User: The target is acylphosphatase: MTDETLRLTARITGVVQGVGFRYWTARKADELLLKGTVRNSADGSVELVAEGSAADVDSIVKWLHSSRAPGRVENVDFQVSDATGEFDDFRIID

The starting design is a 91-residue minibinder: MKGLTVEEAVRRVDRIFRRIRELAKEGTEAAKKRAVELFDDAVNYGFFLMENSPGAFSDFLRKIKELIEEVQMPALLINYRRFLAVAKARQ

Modelled complex:
Amino acid sequence: MTDETLRLTARITGVVQGVGFRYWTARKADELLLKGTVRNSADGSVELVAEGSAADVDSIVKWLHSSRAPGRVENVDFQVSDATGEFDDFRIID
Amino acid sequence: MKGLTVEEAVRRVDRIFRRIRELAKEGTEAAKKRAVELFDDAVNYGFFLMENSPGAFSDFLRKIKELIEEVQMPALLINYRRFLAVAKARQ
Repeated sequence: MTDETLRLTARITGVVQGVGFRYWTARKADELLLKGTVRNSADGSVELVAEGSAADVDSIVKWLHSSRAPGRVENVDFQVSDATGEFDDFRIID
Repeated sequence: MKGLTVEEAVRRVDRIFRRIRELAKEGTEAAKKRAVELFDDAVNYGFFLMENSPGAFSDFLRKIKELIEEVQMPALLINYRRFLAVAKARQ
């Protein structure tokens, strides 16, 4: 059976820079075998792109809203689309 | 942090803290903004060390405290306190 993979694109706002957010997001993404990137944006938000199964995408979105995400997440604005397949790992980028 | 060794993370932290000290001496708003960005990078390496080497993390904690006391930048002090709170919650 060919698994369908989804692409999550999320913009996370709140107290999310300076708190290790990129590190812990990458750790969660690796745990879920998601591929993609996480980066800080100049406006103080964090941008996440993650590709994987529907269940794993759902899991990282739930994690972002949970108390286990570092700092204080005030809003997660996200979209889900078909995966592009462009990523071979999960990376923290600038 | 795939493939990153403890030794390489320590080297990167040391380089970052040296750069932050230099930027603090420059004192321009652009230099302060860059120092805050580099500090966030160092914090990510700090959490890597916390998970992978208690000894290296202990050294990281000493070094980051020394940096904060030396450079006297309010934005870094705020982020340092936030880092400590996150580290405590995850230990």

How does it sit?

Advisor: All structures and binding effects here are computed, and none is measured. The binder's second helix lies against the target's Gly18 to Gly20 loop and the helix that follows. Binder Asp40 and Asp41 form salt bridges with target Arg22, while binder Phe47, Phe48, Met50 and Glu51 gather around target Tyr23 and Trp24. From the binder's fourth helix, Arg82 rests on target Val15 and Val19, and Arg90 reaches target Trp24 and Arg68.

User: What does the binder mutation p.Asn44Asp do?

Advisor: Asn44, in the second helix, lies against target Arg22 and Tyr23 and hydrogen-bonds to the latter's backbone. The mutation is predicted to be strongly advantageous and becomes the baseline. Asp44 keeps both neighbors and trades the hydrogen bond for a salt bridge with Arg22, while binder Asp40 exchanges its own bridge for a backbone hydrogen bond. Position 44 may be the better place to meet that arginine's charge.

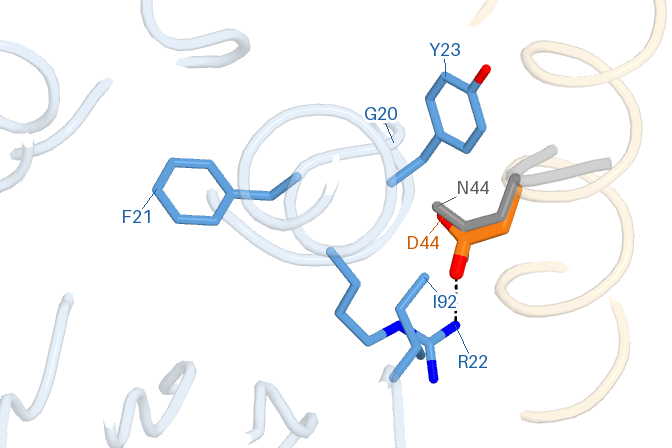
Binder p.Asn44Asp is shown by target Arg22 and Tyr23, with the old side chain gray, the new one orange and target residues blue. Here and below, any dashes link polar atoms that lie close in one sampled model; some don't hold up in repeat predictions, and the text doesn't count them.

User: And p.Asp40Asn with p.Asn52Phe?

Advisor: Binder Asp40 has that backbone hydrogen bond to target Arg22, and Asn52, further along the same binder helix, grazes target Tyr23. The calculation disfavors the pair. Binder Asn40 keeps the bond and meets target Gly18, while Phe52 stays peripheral. Lost negative charge could matter, but this trial cannot separate the mutations.

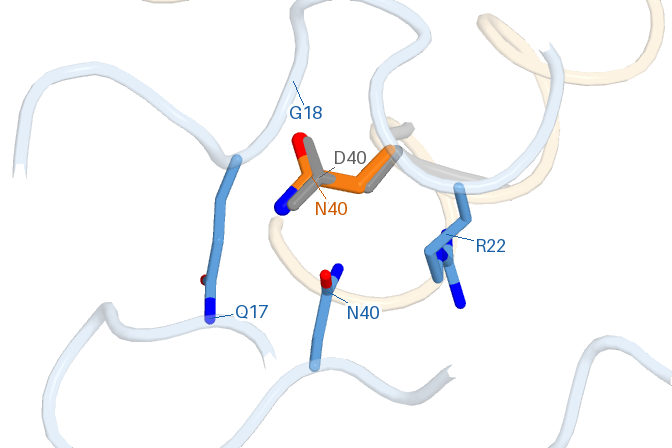
Binder p.Asp40Asn appears with target Gly18, Arg22 and Asn40.

User: What about p.Arg90Lys?

Advisor: Arg90 leans on target Trp24 and hydrogen-bonds to the backbone of target Arg68. Lysine is predicted to be tolerated, with no clear gain, so arginine stays. Both contacts survive, probably because lysine also offers a long, flexible chain with a positive, hydrogen-donating tip.

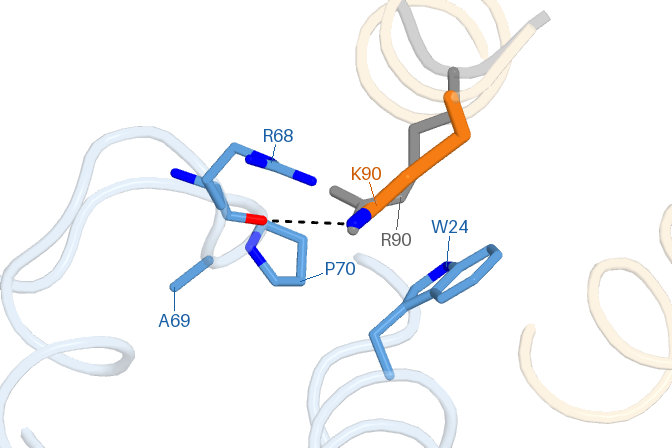
Binder p.Arg90Lys appears with target Trp24 and Arg68.

User: How does p.Asp44Trp fare?

Advisor: Asp44 touches target Tyr23 and pairs with target Arg22. The predicted effect is strongly negative. Tryptophan reaches target Tyr23 and Ile92 but gives up Arg22, suggesting that extra hydrophobic surface cannot replace the small, charged group.

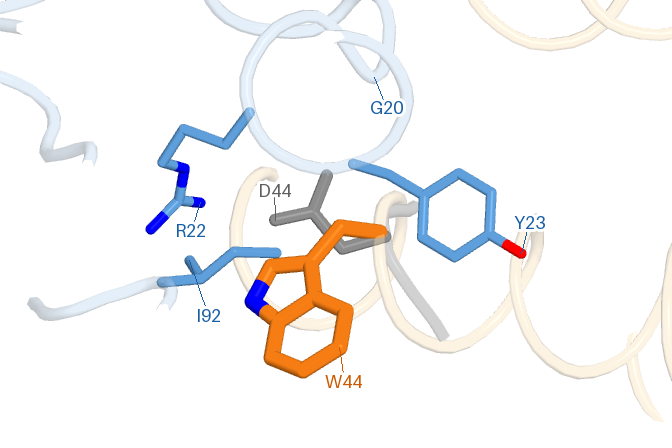
Binder p.Asp44Trp is drawn with target Arg22, Tyr23 and Ile92.

User: And p.Arg90Trp?

Advisor: The arginine spans target Trp24 and the Arg68 backbone. This mutation is predicted to destabilize the complex greatly. The new ring still meets Trp24, but the hydrogen bond disappears, perhaps because a rigid, bulky side chain cannot position a donor there.

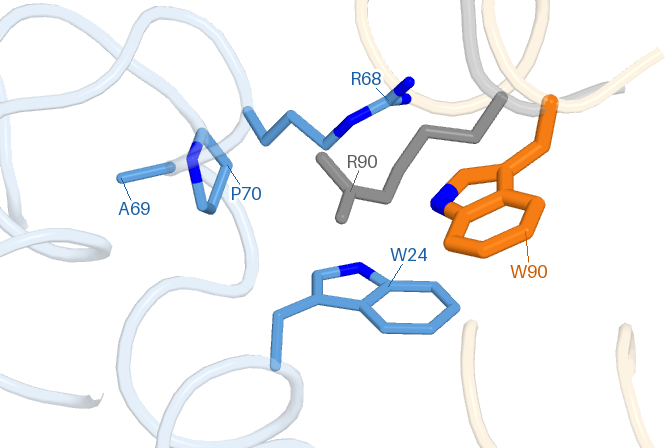
Target Trp24 and Arg68 are shown beside binder p.Arg90Trp.

User: What happens with p.Lys33Arg and p.Ser58Lys?

Advisor: Lys33 in the second helix and Ser58 in the third have no lasting contact with the target. The predicted effect is neutral, and neither mutation is kept. The replacements do not engage the target either, which likely explains the indifference.

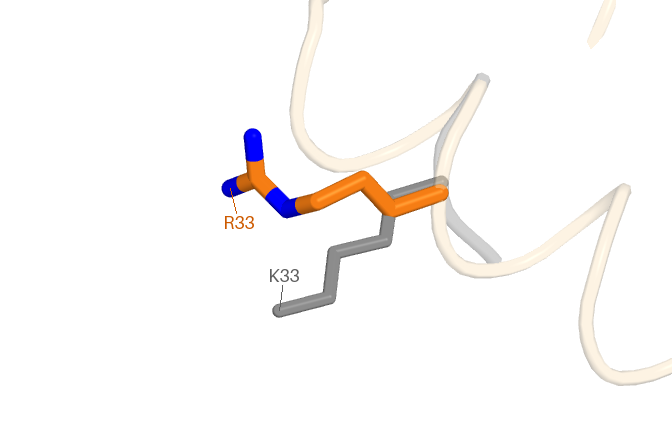
Binder p.Lys33Arg is shown with no target residue near enough to draw.

User: What does p.Arg90Asp do?

Advisor: Arg90 contacts target Trp24 and donates a hydrogen bond to the target backbone at Arg68. Aspartate is predicted to be damaging. It retains Trp24 but loses the bond, plausibly because its side chain is short and lacks a donor. New contacts from binder Asp40 and Val43 to the target's Gln17 to Val19 stretch do not compensate.

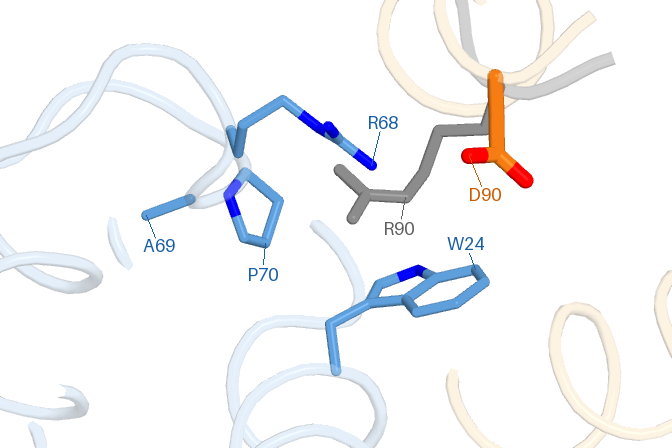
Binder p.Arg90Asp is drawn with target Trp24 and Arg68.

User: How about p.Leu77Arg with p.Asn79Arg?

Advisor: Both lie in the fourth helix, where Leu77 has no consistent target partner and Asn79 brushes target Gly18. The pair is predicted to stabilize the complex and joins Asp44 in the baseline. Arg77 finds no partner, Arg79 only skims target Gln17 and Gly18, and binder Asp40 settles against Gly18. These small shifts neither explain the gain nor show which mutation supplies it.

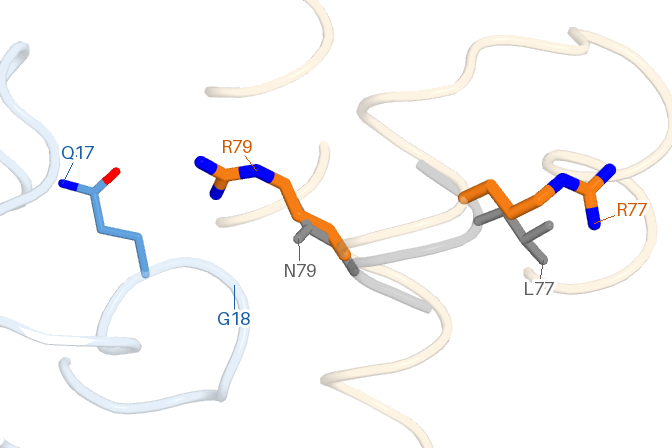
Binder p.Asn79Arg and p.Leu77Arg appear with target Gln17 and Gly18.

User: And p.Phe48Arg with p.Arg82Ile?

Advisor: Phe48 rests on target Tyr23, and Arg82 on target Val15 and Val19. The calculation strongly disfavors this combination. It yields no reliable placement of the binder, so new contacts cannot be described. Disturbing both contact helices at once may be too much, though either mutation could be responsible.

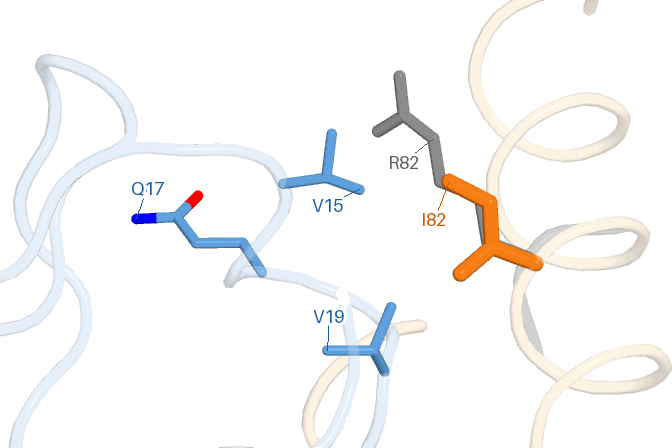
Binder p.Arg82Ile is laid onto the earlier design's pose beside target Val15, Gln17 and Val19.

User: What about p.Asp44Asn with p.Pro74Glu?

Advisor: Asp44 bridges to target Arg22, while Pro74, in the fourth helix, makes no regular target contact. Together the mutations are predicted to be highly damaging. Glu74 stays unengaged, and Asn44 recovers the hydrogen bond to target Tyr23 but loses the salt bridge. Binder Asp40 also loses its backbone bond to Arg22. Given the first trial, position 44 is the likelier cause.

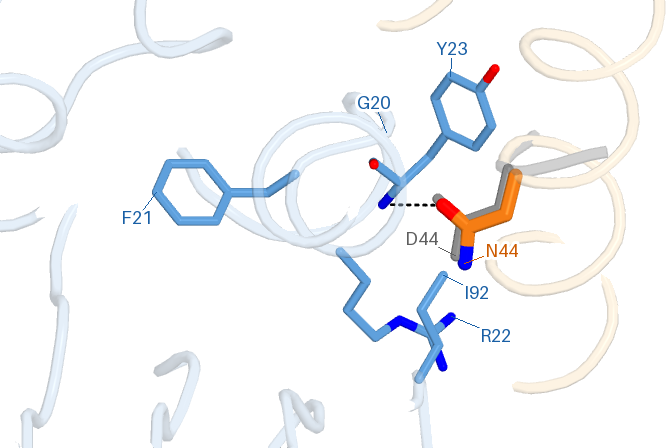
Binder p.Asp44Asn appears with target Arg22 and Tyr23.

User: What does p.Val43Lys do?

Advisor: Val43, in the second helix, lightly touches target Gly18, Val19 and Gly20. The predicted effect is severely negative, and no dependable bound arrangement emerges. A long, charged side chain may not fit so close to the loop. Light contact need not mean spare room.

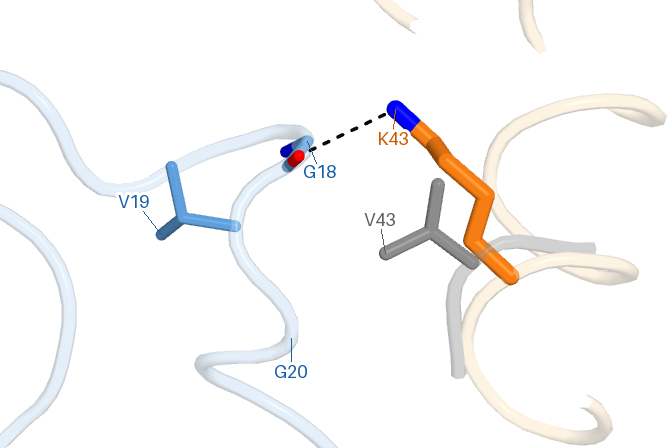
Binder p.Val43Lys is shown by target Gly18, Val19 and Gly20.

User: And p.Asp44Glu?

Advisor: Asp44 sits against target Tyr23 and Arg22, pairing with the latter's charge. Glutamate is strongly disfavored by the calculation. It keeps the salt bridge, shifts its packing from Tyr23 to target Gly20 and hydrogen-bonds to the Tyr23 backbone. The contacts alone do not explain the loss, but the extra methylene may strain a close fit.

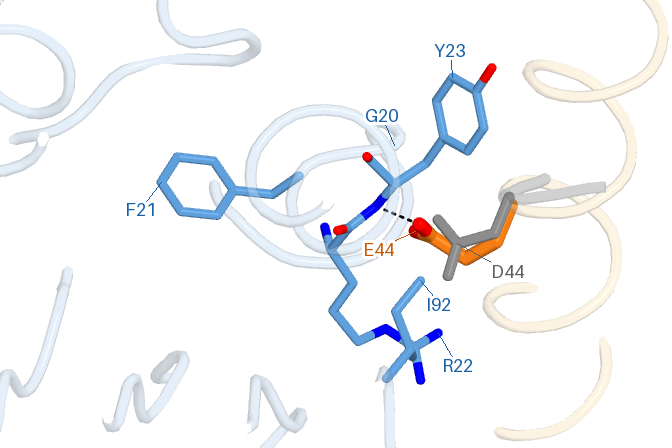
Binder p.Asp44Glu appears with target Gly20, Arg22 and Tyr23.

User: How do p.Asp44Asn and p.Arg79Asn fare together?

Advisor: Asp44 holds target Arg22, and Arg79 skims target Gln17 and Gly18. Restoring both starting residues is predicted to destabilize the complex markedly. Asn44 again swaps the salt bridge for a bond to the target's Tyr23 backbone, and Asn79 just brushes Gly18. Binder Asp40 regains its bridge to Arg22, which apparently cannot substitute for one from position 44, although position 79 may contribute.

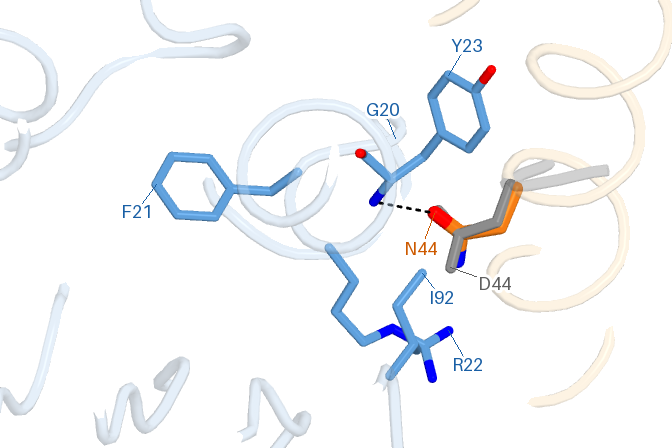
Target Arg22 and Tyr23 are drawn beside binder p.Asp44Asn.

User: What about p.Ser58Glu with p.Arg79Tyr?

Advisor: Ser58 has no stable target contact, and Arg79 only grazes target Gln17 and Gly18. The pair is predicted to be tolerated, leaving the baseline unchanged. Glu58 remains unengaged, while Tyr79 lies against both loop residues and hydrogen-bonds to Gln17. Binder Asp40, Asp44 and Arg82 also gain bonds to the target backbone. Such bonds may only repay the cost of displacing water.

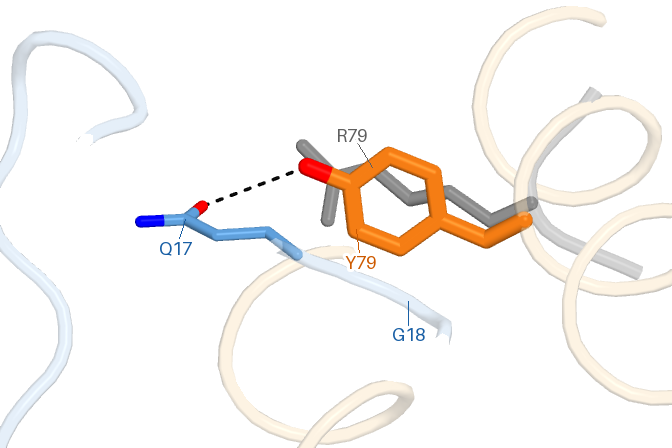
Binder p.Arg79Tyr appears with target Gln17 and Gly18.

User: And p.Asp40Asn alone?

Advisor: Asp40 touches target Gly18 and shares a backbone hydrogen bond with target Arg22. The predicted effect is negative. Asparagine preserves both contacts, so lost contacts are not the explanation. An acid near Arg22 probably helps through electrostatic attraction even without a direct salt bridge.

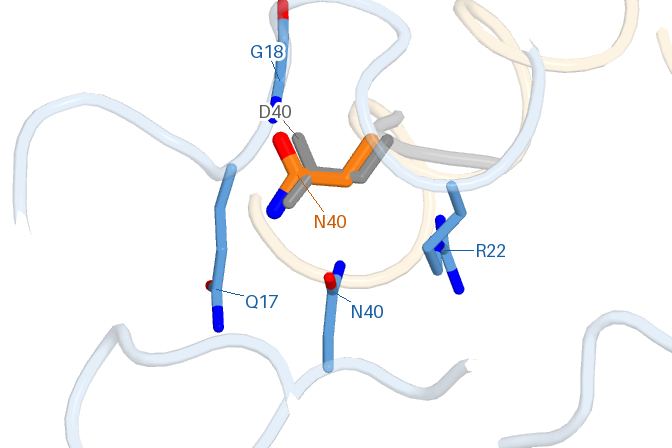
Binder p.Asp40Asn is drawn with target Gly18 and Arg22.

User: What does p.Phe48Val do?

Advisor: Phe48 lies against target Tyr23. Valine is predicted to be damaging. It still reaches the tyrosine, but a small, branched side chain probably covers that ring less well, and valine is also less suited to a helix.

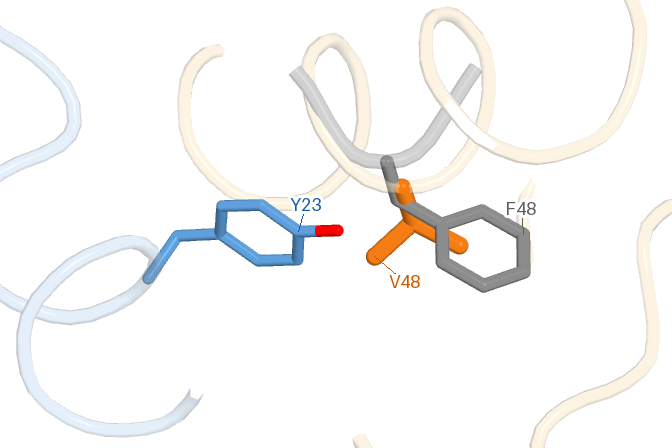
Binder p.Phe48Val is shown beside target Tyr23.

User: How about p.Phe47Tyr with p.Arg90Gln?

Advisor: Phe47 nestles among target Gly20, Tyr23 and Trp24, while Arg90 links target Trp24 and Arg68. The calculation heavily disfavors the pair. Tyr47 keeps its neighbors and adds target Val19, whereas Gln90 loses the backbone hydrogen bond and makes only glancing contact. That loss fits the earlier trials at position 90, but the added hydroxyl at 47 could also carry a cost.

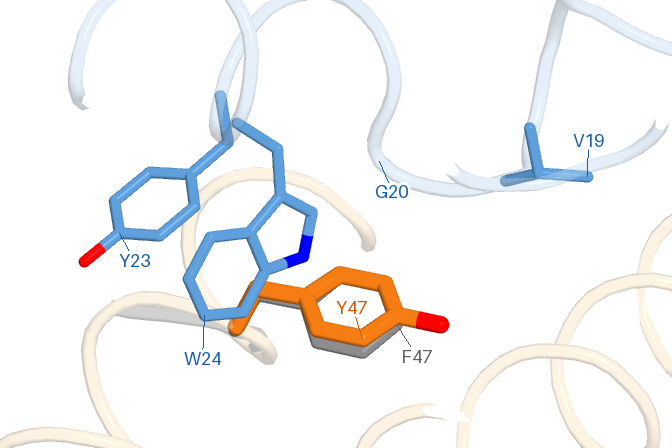
Binder p.Phe47Tyr appears with target Val19, Gly20, Tyr23 and Trp24.

User: And p.Asp44Ser?

Advisor: Asp44 contacts target Tyr23 and forms the salt bridge with target Arg22. Serine is predicted to destabilize the complex substantially. It scarcely reaches either residue, and presumably lacks both the length and the charge this site favors.

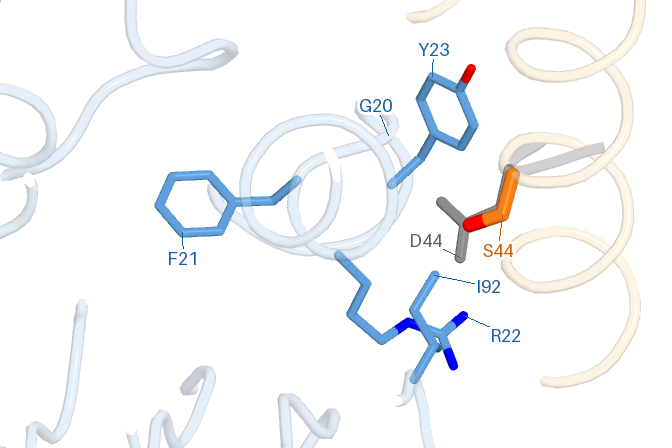
Binder p.Asp44Ser is drawn with target Arg22 and Tyr23.

User: What happens with p.Phe47Thr?

Advisor: Phe47 covers target Gly20, Tyr23 and Trp24. Threonine is disfavored by the calculation. It touches the same residues, but binder Met50 loses target Trp24 and binder Arg82 loses target Val15, while binder Val43 gains contact with the target loop. The large ring may both fill this patch and set how the helices lie.

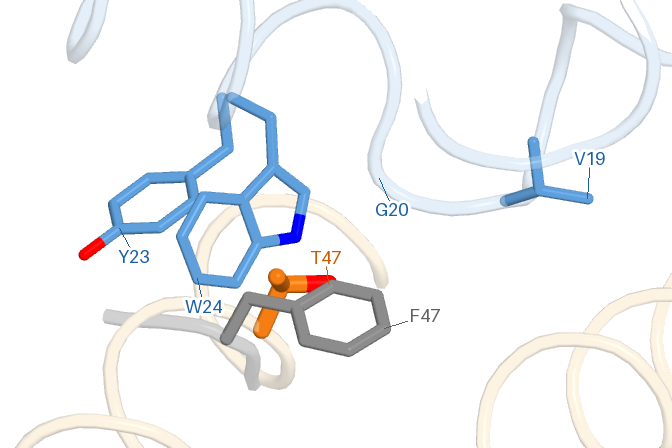
Binder p.Phe47Thr appears with target Gly20, Tyr23 and Trp24.

User: Which design is best overall?

Advisor: It is the baseline carrying p.Asn44Asp, p.Leu77Arg and p.Asn79Arg, strongly favored over the start by the calculation and with a confidently modelled interface: MKGLTVEEAVRRVDRIFRRIRELAKEGTEAAKKRAVELFDDAVDYGFFLMENSPGAFSDFLRKIKELIEEVQMPALRIRYRRFLAVAKARQ

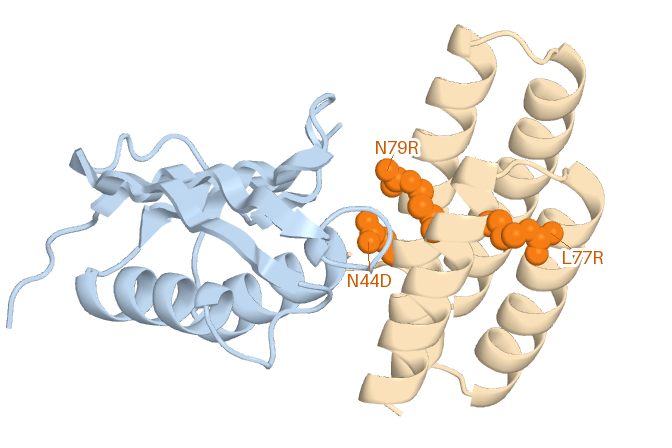
The whole final complex is shown with the target pale blue, the binder pale orange and side chains that differ from the start as orange spheres.

User: What does this target want from a binder?

Advisor: The predictions favor acidic residues around target Arg22, above all aspartate at binder position 44, where asparagine, glutamate, serine and tryptophan all fall far short. Aspartate also beats asparagine at binder position 40. Against target Tyr23 and Trp24, they favor phenylalanine at binder positions 47 and 48 over the smaller replacements tried. At binder position 90 they favor arginine or lysine, able to lie on Trp24 while bonding to the target's Arg68 backbone.

Binder Arg77 and Arg79 are favored as a pair for unclear reasons, while positions 33 and 58 appear permissive. Binder Asp41, Met50, Glu51, Arg82 and Val86 also line the modelled interface, though no trial isolates their roles. The predictions argue against changing the length or charge of Asp44, shrinking the aromatic contacts, losing the long donor at 90, or placing lysine at 43 beside the target's glycine-rich loop.